The target is a SipL SPOCS domain-containing protein from Bacillota, possibly a single domain of the full protein.

Target sequence: MDYIINPIKMGGLVKKVSDNQIKVHLHGRLGVISIPKHLVIPCDNLQEGLETEFYFSYIQVVEDPYDYDSSDMITDHEISPCLLGGKISEVNDTAVKVEIINQLGTIAVPRRWVFTPVPLKEGQNIEFYFSCMQVSR

Starting design, a 67-residue minibinder: QSERSQELLKLFMINLKRVFEEKASEEERQLTIDDFYEFMKDEGLSEEMIEEYMELAKELIEEAANQ

Predicted starting complex, target first:
Amino acid sequence: MDYIINPIKMGGLVKKVSDNQIKVHLHGRLGVISIPKHLVIPCDNLQEGLETEFYFSYIQVVEDPYDYDSSDMITDHEISPCLLGGKISEVNDTAVKVEIINQLGTIAVPRRWVFTPVPLKEGQNIEFYFSCMQVSR
Amino acid sequence: QSERSQELLKLFMINLKRVFEEKASEEERQLTIDDFYEFMKDEGLSEEMIEEYMELAKELIEEAANQ
Repeated sequence: MDYIINPIKMGGLVKKVSDNQIKVHLHGRLGVISIPKHLVIPCDNLQEGLETEFYFSYIQVVEDPYDYDSSDMITDHEISPCLLGGKISEVNDTAVKVEIINQLGTIAVPRRWVFTPVPLKEGQNIEFYFSCMQVSR
Repeated sequence: QSERSQELLKLFMINLKRVFEEKASEEERQLTIDDFYEFMKDEGLSEEMIEEYMELAKELIEEAANQ
């Protein structure tokens, strides 16, 4: 495994289901992830209270973003981390919000979850590992 | 220690210093310290190396307190 930063297998609770998206609260009150329903396995019969499992890493600010390939996110088998890009959309006293490339979702995490040698700032490019979410219970 | 692991440790320590410089809550400060310890364990550092990095982190925290 030659990851830039090791993905962590995490759990979360589905807190809201809308027409096209779900909102997941990461266990340990780490953060909130919103993603399209088609990134959830299985994607039918989604409801509040389901538990999910997925890979997620610390987020790194980068100056030279790659041309990230999100096609590996779409799989109906064993979930696997994929390197994705995005941008910081908001920084406040408690959280950093990011928008993932290709409208794959949004993430809100504590400031400590975002690695950068410079002050956090809206508009910064970021990268991290992320997978589709698998319903576990 | 791989070259990648050393780079990540440097980034984590910069981030830890920033959390303390920004006067984050006591809870967030403690969570950051706990996360650093767990990160080093997950990267496979020996207990001796972990102790050395924890001492460096203490120095950075003291530096941040003088900001």

The site spans the target's N-terminal loop (Y3 to N6), Y58 and Q60, and the stretch from P110 to L120, where a helical turn bearing R111 and R112 leads into a loop bearing F115. The binder meets it mainly with its first two helices. All structures and binding outcomes here are computed rather than measured. Each candidate is built on, and compared with, the best design so far, called the working design.

## Candidate 1: L8M

For L8M, the predicted outcome is a loss of affinity. Binder L8, in helix 1, only grazes target I4 and I5. Methionine is longer and more flexible, but the variant has no reliable pose, so its contacts cannot explain the loss. The starting design stays.

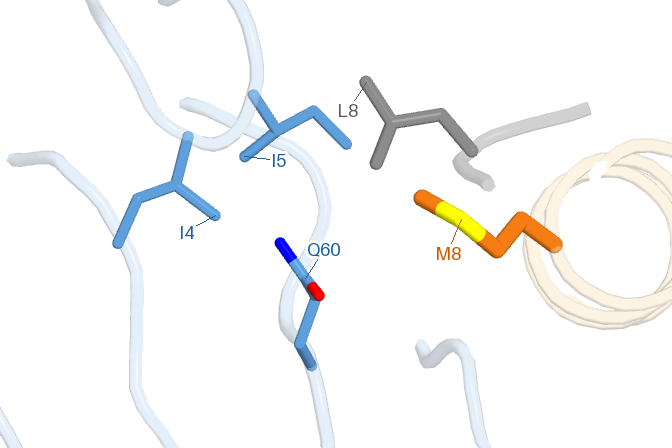
L8M is overlaid on the earlier pose near target I4, I5 and Q60, with the old side chain gray, the new one orange and target residues blue. Here and below, any dashes link polar atoms that lie close in one sampled model; the text goes by what most predictions agree on, which may be fewer bonds.

## Candidate 2: E28F and L31P

The E28F and L31P variant is predicted to bind more weakly than the working design. Both original helix 2 residues rest against target R112, and the variant cannot be placed with confidence. Removing an acid beside arginine could hurt, as could putting proline in a helix. Both edits are dropped.

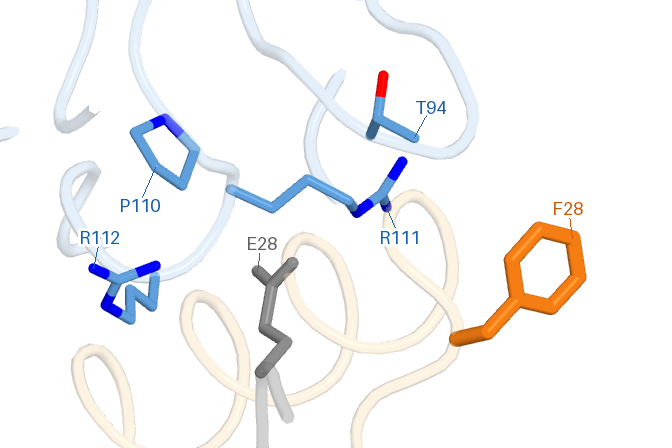
E28F is overlaid on the earlier pose near target P110, R111 and R112.

## Candidate 3: N15W and T32W

Our model suggests that N15W with T32W hinders recognition. Binder N15, in helix 1, hydrogen-bonds to the backbone of target R112 and lies against F115, while binder T32, in helix 2, touches R112. No dependable complex emerges, perhaps because two tryptophans crowd this patch. Neither is kept.

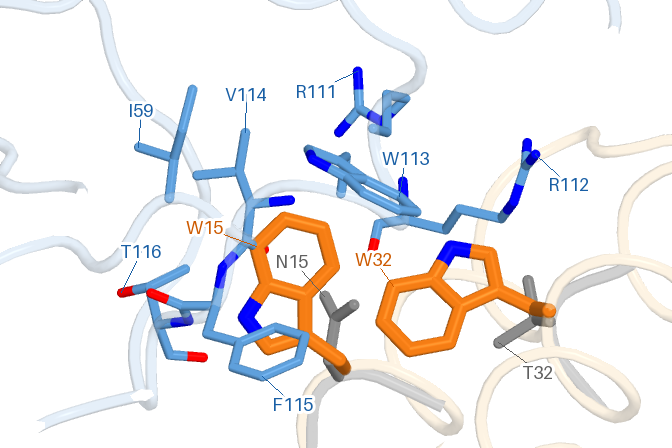
N15W and T32W are overlaid on the earlier pose near target R112, V114 and F115.

## Candidate 4: V19Q and E43V

With V19Q and E43V, the modelled complex seems more loosely bound. Binder V19, in helix 1, contacts target R112, and binder E43, in helix 2, hydrogen-bonds to target N6. Valine's side chain cannot make that bond, but the pose is uncertain and either edit could be responsible. Both are discarded.

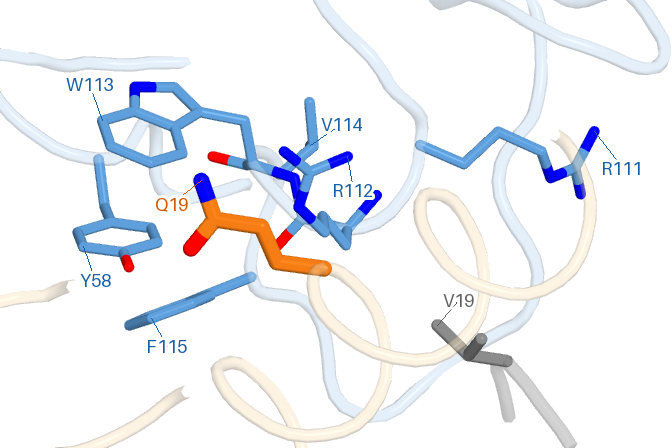
V19Q is overlaid on the earlier pose near target R111, R112 and F115.

## Candidate 5: L8M and A24V

In the L8M and A24V variant, predicted recognition improves over the working design. Binder M8 settles against target I5. V24, in the loop after helix 1, brushes target R111, whereas alanine had no steady contact. Binder N15 also gains a hydrogen bond to the backbone of target T116. Since L8M alone fared worse, A24V makes the difference in this background, though its light touch hardly explains why. Both edits enter the working design.

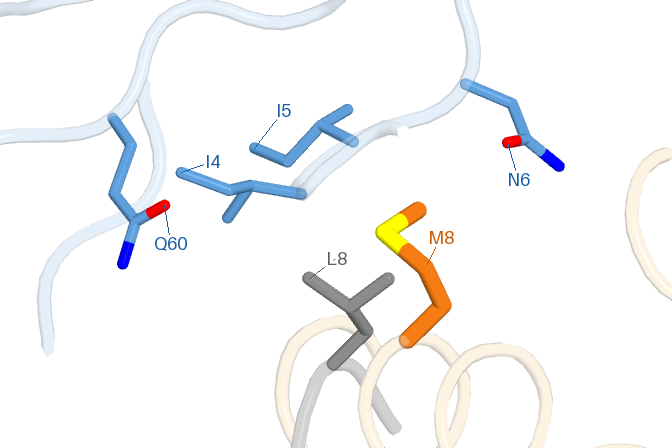
L8M is shown with target I4, I5, N6 and Q60.

## Candidate 6: E7R

Looking at E7R, the predicted binding verdict is favorable. Binder E7, in helix 1, has no lasting contact with the target. Arginine lies against target I4 and hydrogen-bonds to the backbone of Y3 and I4, and binder R4 gains packing against target N6. Engaging the N-terminal loop plausibly explains the gain, and E7R is carried forward.

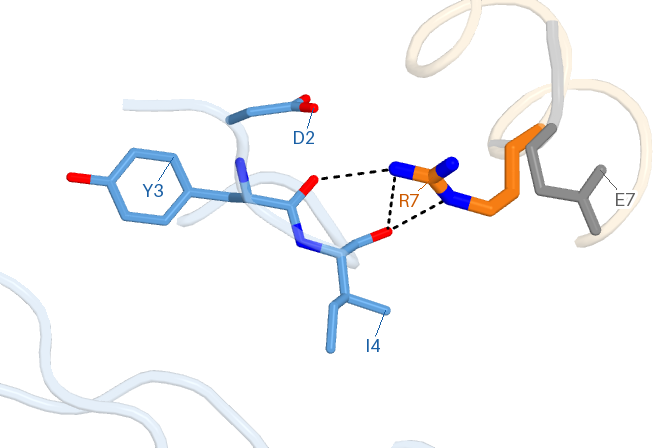
E7R is shown with target D2, Y3 and I4.

## Candidate 7: D35R

D35R brings a large predicted loss of affinity. Binder D35, in helix 2, forms a salt bridge with target R112, and the variant finds no convincing pose. Reversing the charge probably turns attraction into repulsion. D35 stays.

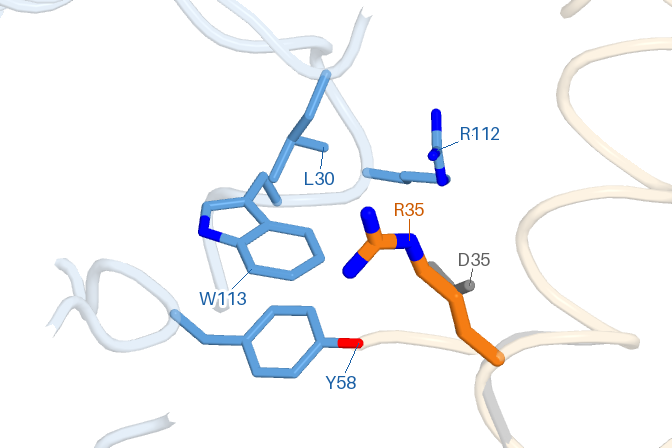
D35R is overlaid on the earlier pose near target Y58, R112 and W113.

## Candidate 8: N15G

Binding of the N15G variant is computed to be much weaker than that of the working design. Binder N15 now hydrogen-bonds to the backbone of target R112 and T116 while touching F115. Glycine has no side chain for this work and may also loosen the helix. The binding mode becomes uncertain, and N15 is retained.

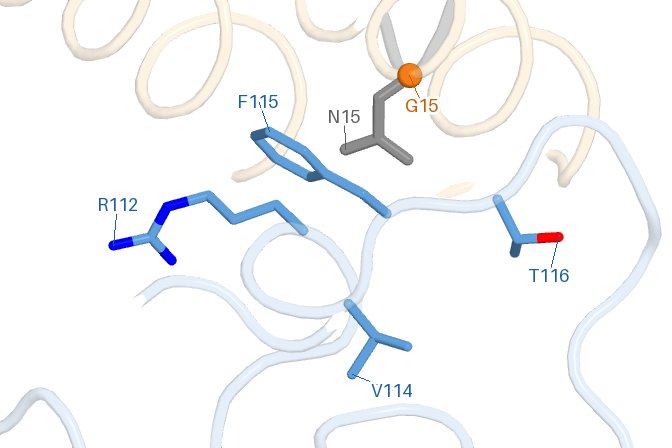
N15G is overlaid on the earlier pose near target R112, F115 and T116.

## Candidate 9: E22P

The model suggests that E22P greatly hinders recognition. Binder E22, in the loop after helix 1, makes a salt bridge with target R111. Proline removes the charge and restricts the backbone, and either effect might explain why no reliable complex forms in the prediction. The edit is dropped.

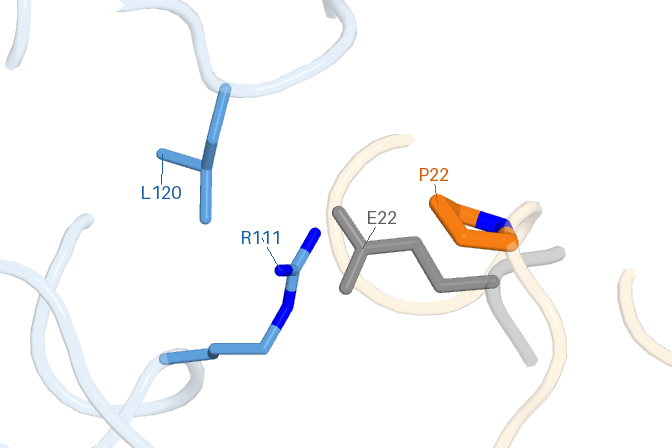
E22P is overlaid on the earlier pose near target R111 and L120.

## Candidate 10: R7H and E21A

With R7H and E21A, the modelled complex seems much more tightly bound. Binder H7 keeps the contact with target I4 but gives up arginine's backbone hydrogen bonds. Position 21, in helix 1, has no steady target contact before or after. Binder R4 gains packing against target I4 and I5, while binder N15 loses its bond to target T116. A closer fit to the N-terminal loop may help, but the contacts do not fully explain so large a gain, and neither edit can be credited alone. Both join the working design.

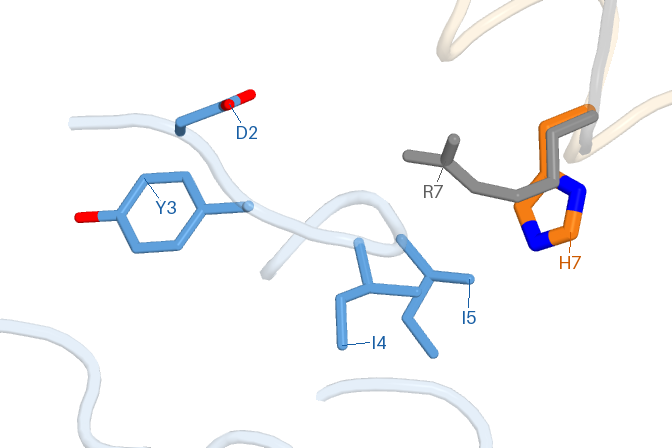
R7H is shown with target D2, Y3, I4 and I5.

## Candidate 11: I14E and F39I

In the I14E and F39I variant, predicted recognition is far poorer than in the working design. Binder I14, in helix 1, covers target P117, and F39, in helix 2, skims target N6. Neither replacement holds a contact. Binder L11 picks up target I5 and binder D35 picks up target Y58, but binder R4 no longer packs against target Y3, I4 or I5. The lost nonpolar contact may outweigh the gains. Neither edit is kept.

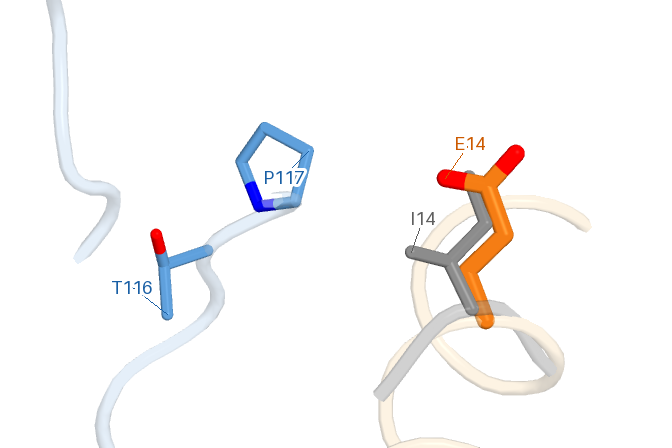
I14E is shown with target T116 and P117.

## Candidate 12: L11R and D35E

For L11R with D35E, the predicted verdict is strongly unfavorable. In helix 1, binder position 11 trades packing against target F115 for a hydrogen bond to target Q60. Binder E35 keeps the salt bridge to target R112, packs against it and adds a hydrogen bond to Y58. Binder R4 slips off target I4 and I5. The new polar bonds seem a poor exchange for the lost packing, though the edits cannot be separated. Both are discarded.

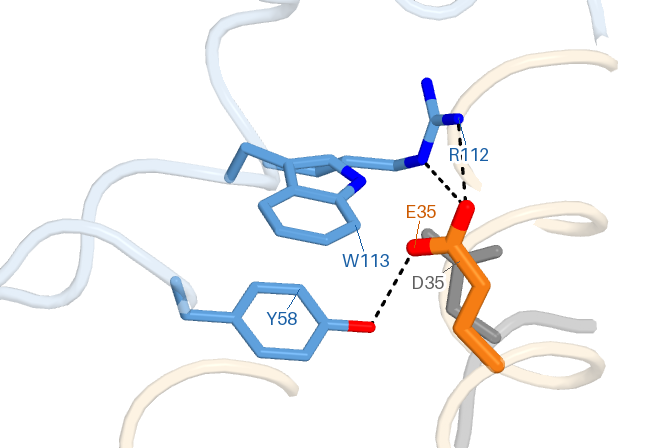
D35E is shown with target Y58, R112 and W113.

## Candidate 13: R4E and M8L

The predicted outcome of R4E with M8L is a steep loss of affinity. Binder R4, in helix 1, runs along target Y3 to N6 and hydrogen-bonds to N6, whereas glutamate touches only Y3. Binder L8 keeps target I5 but exchanges N6 for Y3, and binder H7 moves from target I4 to Y3. Binder L11 loses target F115, and binder E43 loses its bond to target N6. The pair appears to shift the binder along the loop. The working design stands.

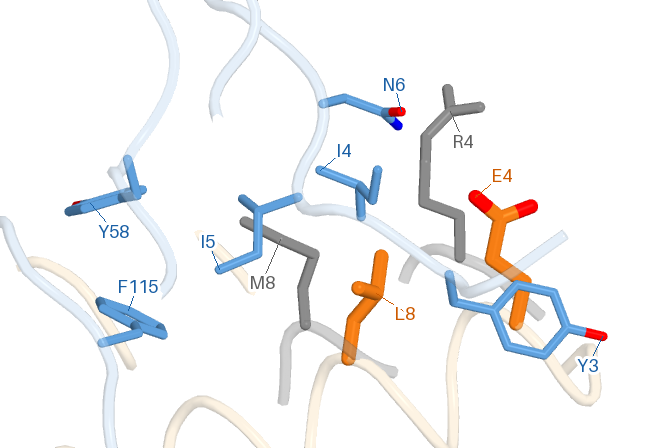
R4E and M8L are shown with target Y3, I4, I5 and N6.

## Candidate 14: R4Q and E28M

The R4Q and E28M variant is expected to bind far more weakly than the working design. By this stage binder E28 packs against target R112, forms a salt bridge with it and hydrogen-bonds to its backbone. Methionine cannot pair with that charge, and glutamine has less reach than binder R4 along the target's N-terminal loop. With no trustworthy pose, the cause remains open. Both edits are dropped.

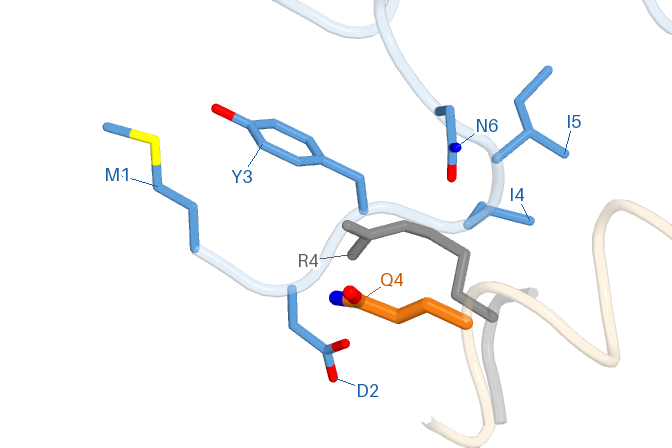
R4Q is overlaid on the earlier pose near target Y3, I4, I5 and N6.

## Candidate 15: L31Q

Our model suggests that L31Q severely hinders recognition. Binder Q31 still lies against target R112, as leucine does, and binder R4 loses contact with target I5. These small changes do not explain the size of the loss. Leucine may better suit the nonpolar part of the arginine side chain, or better support the binder's fold. L31 stays.

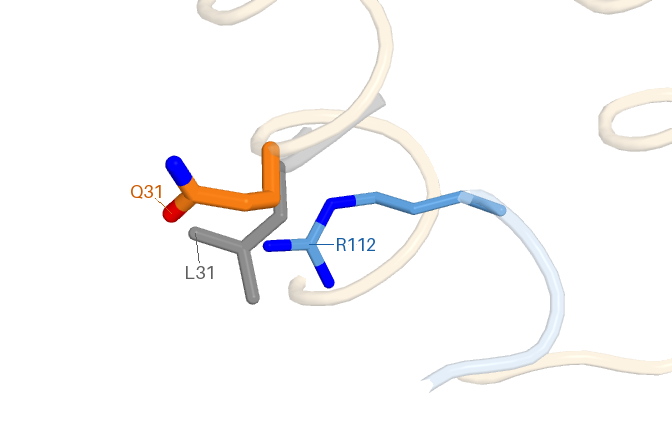
L31Q is shown with target R112.

## Candidate 16: F12W and E22W

With F12W and E22W, the predicted complex seems much more loosely bound. Binder F12, in helix 1, sits against target Y58 and F115, where a larger ring may not fit. E22W also removes the salt bridge to target R111, as E22P did. The pose is too uncertain to tell these effects apart, and neither edit is kept.

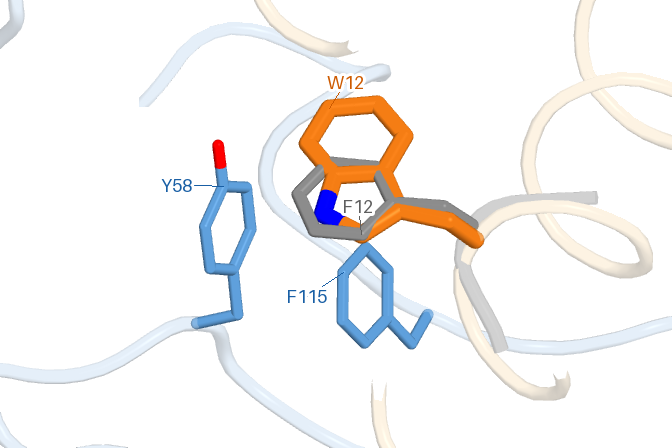
F12W is overlaid on the earlier pose near target Y58 and F115.

## Candidate 17: H7N and E28L

In the H7N and E28L variant, computed recognition falls far below that of the working design, and the binder cannot be reliably placed. Asparagine offers less surface than binder H7 to target I4, and leucine cannot form a salt bridge with target R112. Every replacement of binder E28 has fared worse, though always alongside another edit. Both edits are discarded.

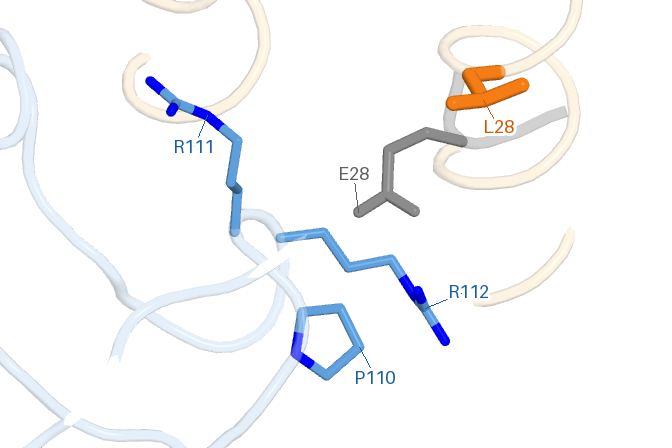
E28L is overlaid on the earlier pose near target P110, R111 and R112.

## Candidate 18: N15W

Looking at N15W, the predicted verdict is strongly unfavorable. Binder N15 bonds to the backbone of target R112 and touches F115, while the tryptophan variant has no credible pose. Since glycine also fares poorly, this position seems to need a compact side chain that can hydrogen-bond. N15 stays.

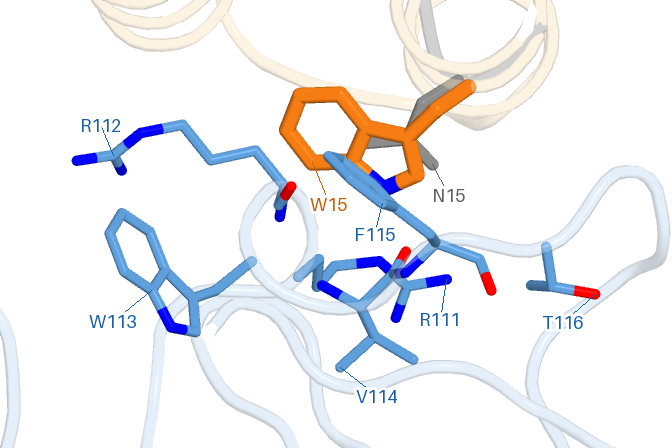
N15W is overlaid on the earlier pose near target R112, V114 and F115.

## What the target wants

The best design is candidate 10, which carries E7H, L8M, E21A and A24V relative to the start. It is predicted to bind far better than the starting design, and its modelled interface is confident.

Final sequence: QSERSQHMLKLFMINLKRVFAEKVSEEERQLTIDDFYEFMKDEGLSEEMIEEYMELAKELIEEAANQ

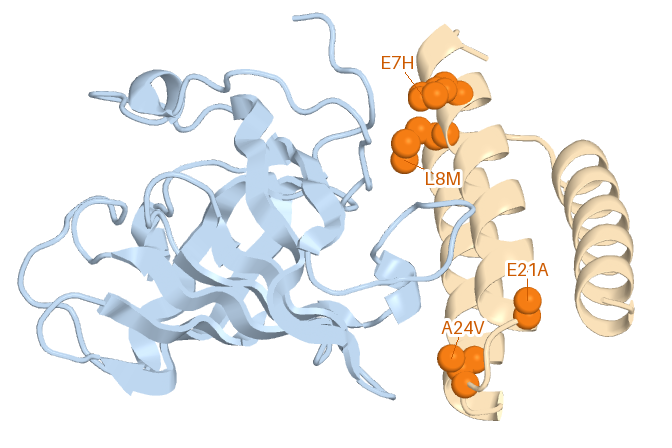
The final complex is shown with the target pale blue, the binder pale orange and side chains that differ from the start as orange spheres.

The predictions favor acidic side chains facing the target's two arginines: binder E22 for R111, and E28 and D35 for R112. Binder V19, L31 and T32 also pack around R112, with leucine preferred to glutamine at 31. Binder N15 and R18 supply hydrogen bonds to the target backbone between R111 and T116.

The nonpolar part of the site appears to want hydrophobic partners: binder L11 on target F115, F12 on Y58 and F115, and I14 on P117. Along the target's N-terminal loop, the favored arrangement is a long arginine at binder position 4, histidine against target I4, methionine against I5 and N6, and binder E43 bonded to N6. These preferences rest largely on paired edits, and M8 is favored only in company with V24.

The predictions argue against a positive charge at binder position 35, proline at 22, and glycine or tryptophan at 15. Less directly, they discourage removing the acid at 28, shortening R4, or placing charges at 11 and 14. Extra hydrogen bonds alone are a poor guide, since the largest predicted gain comes with fewer of them and more packing along the target's N-terminal loop.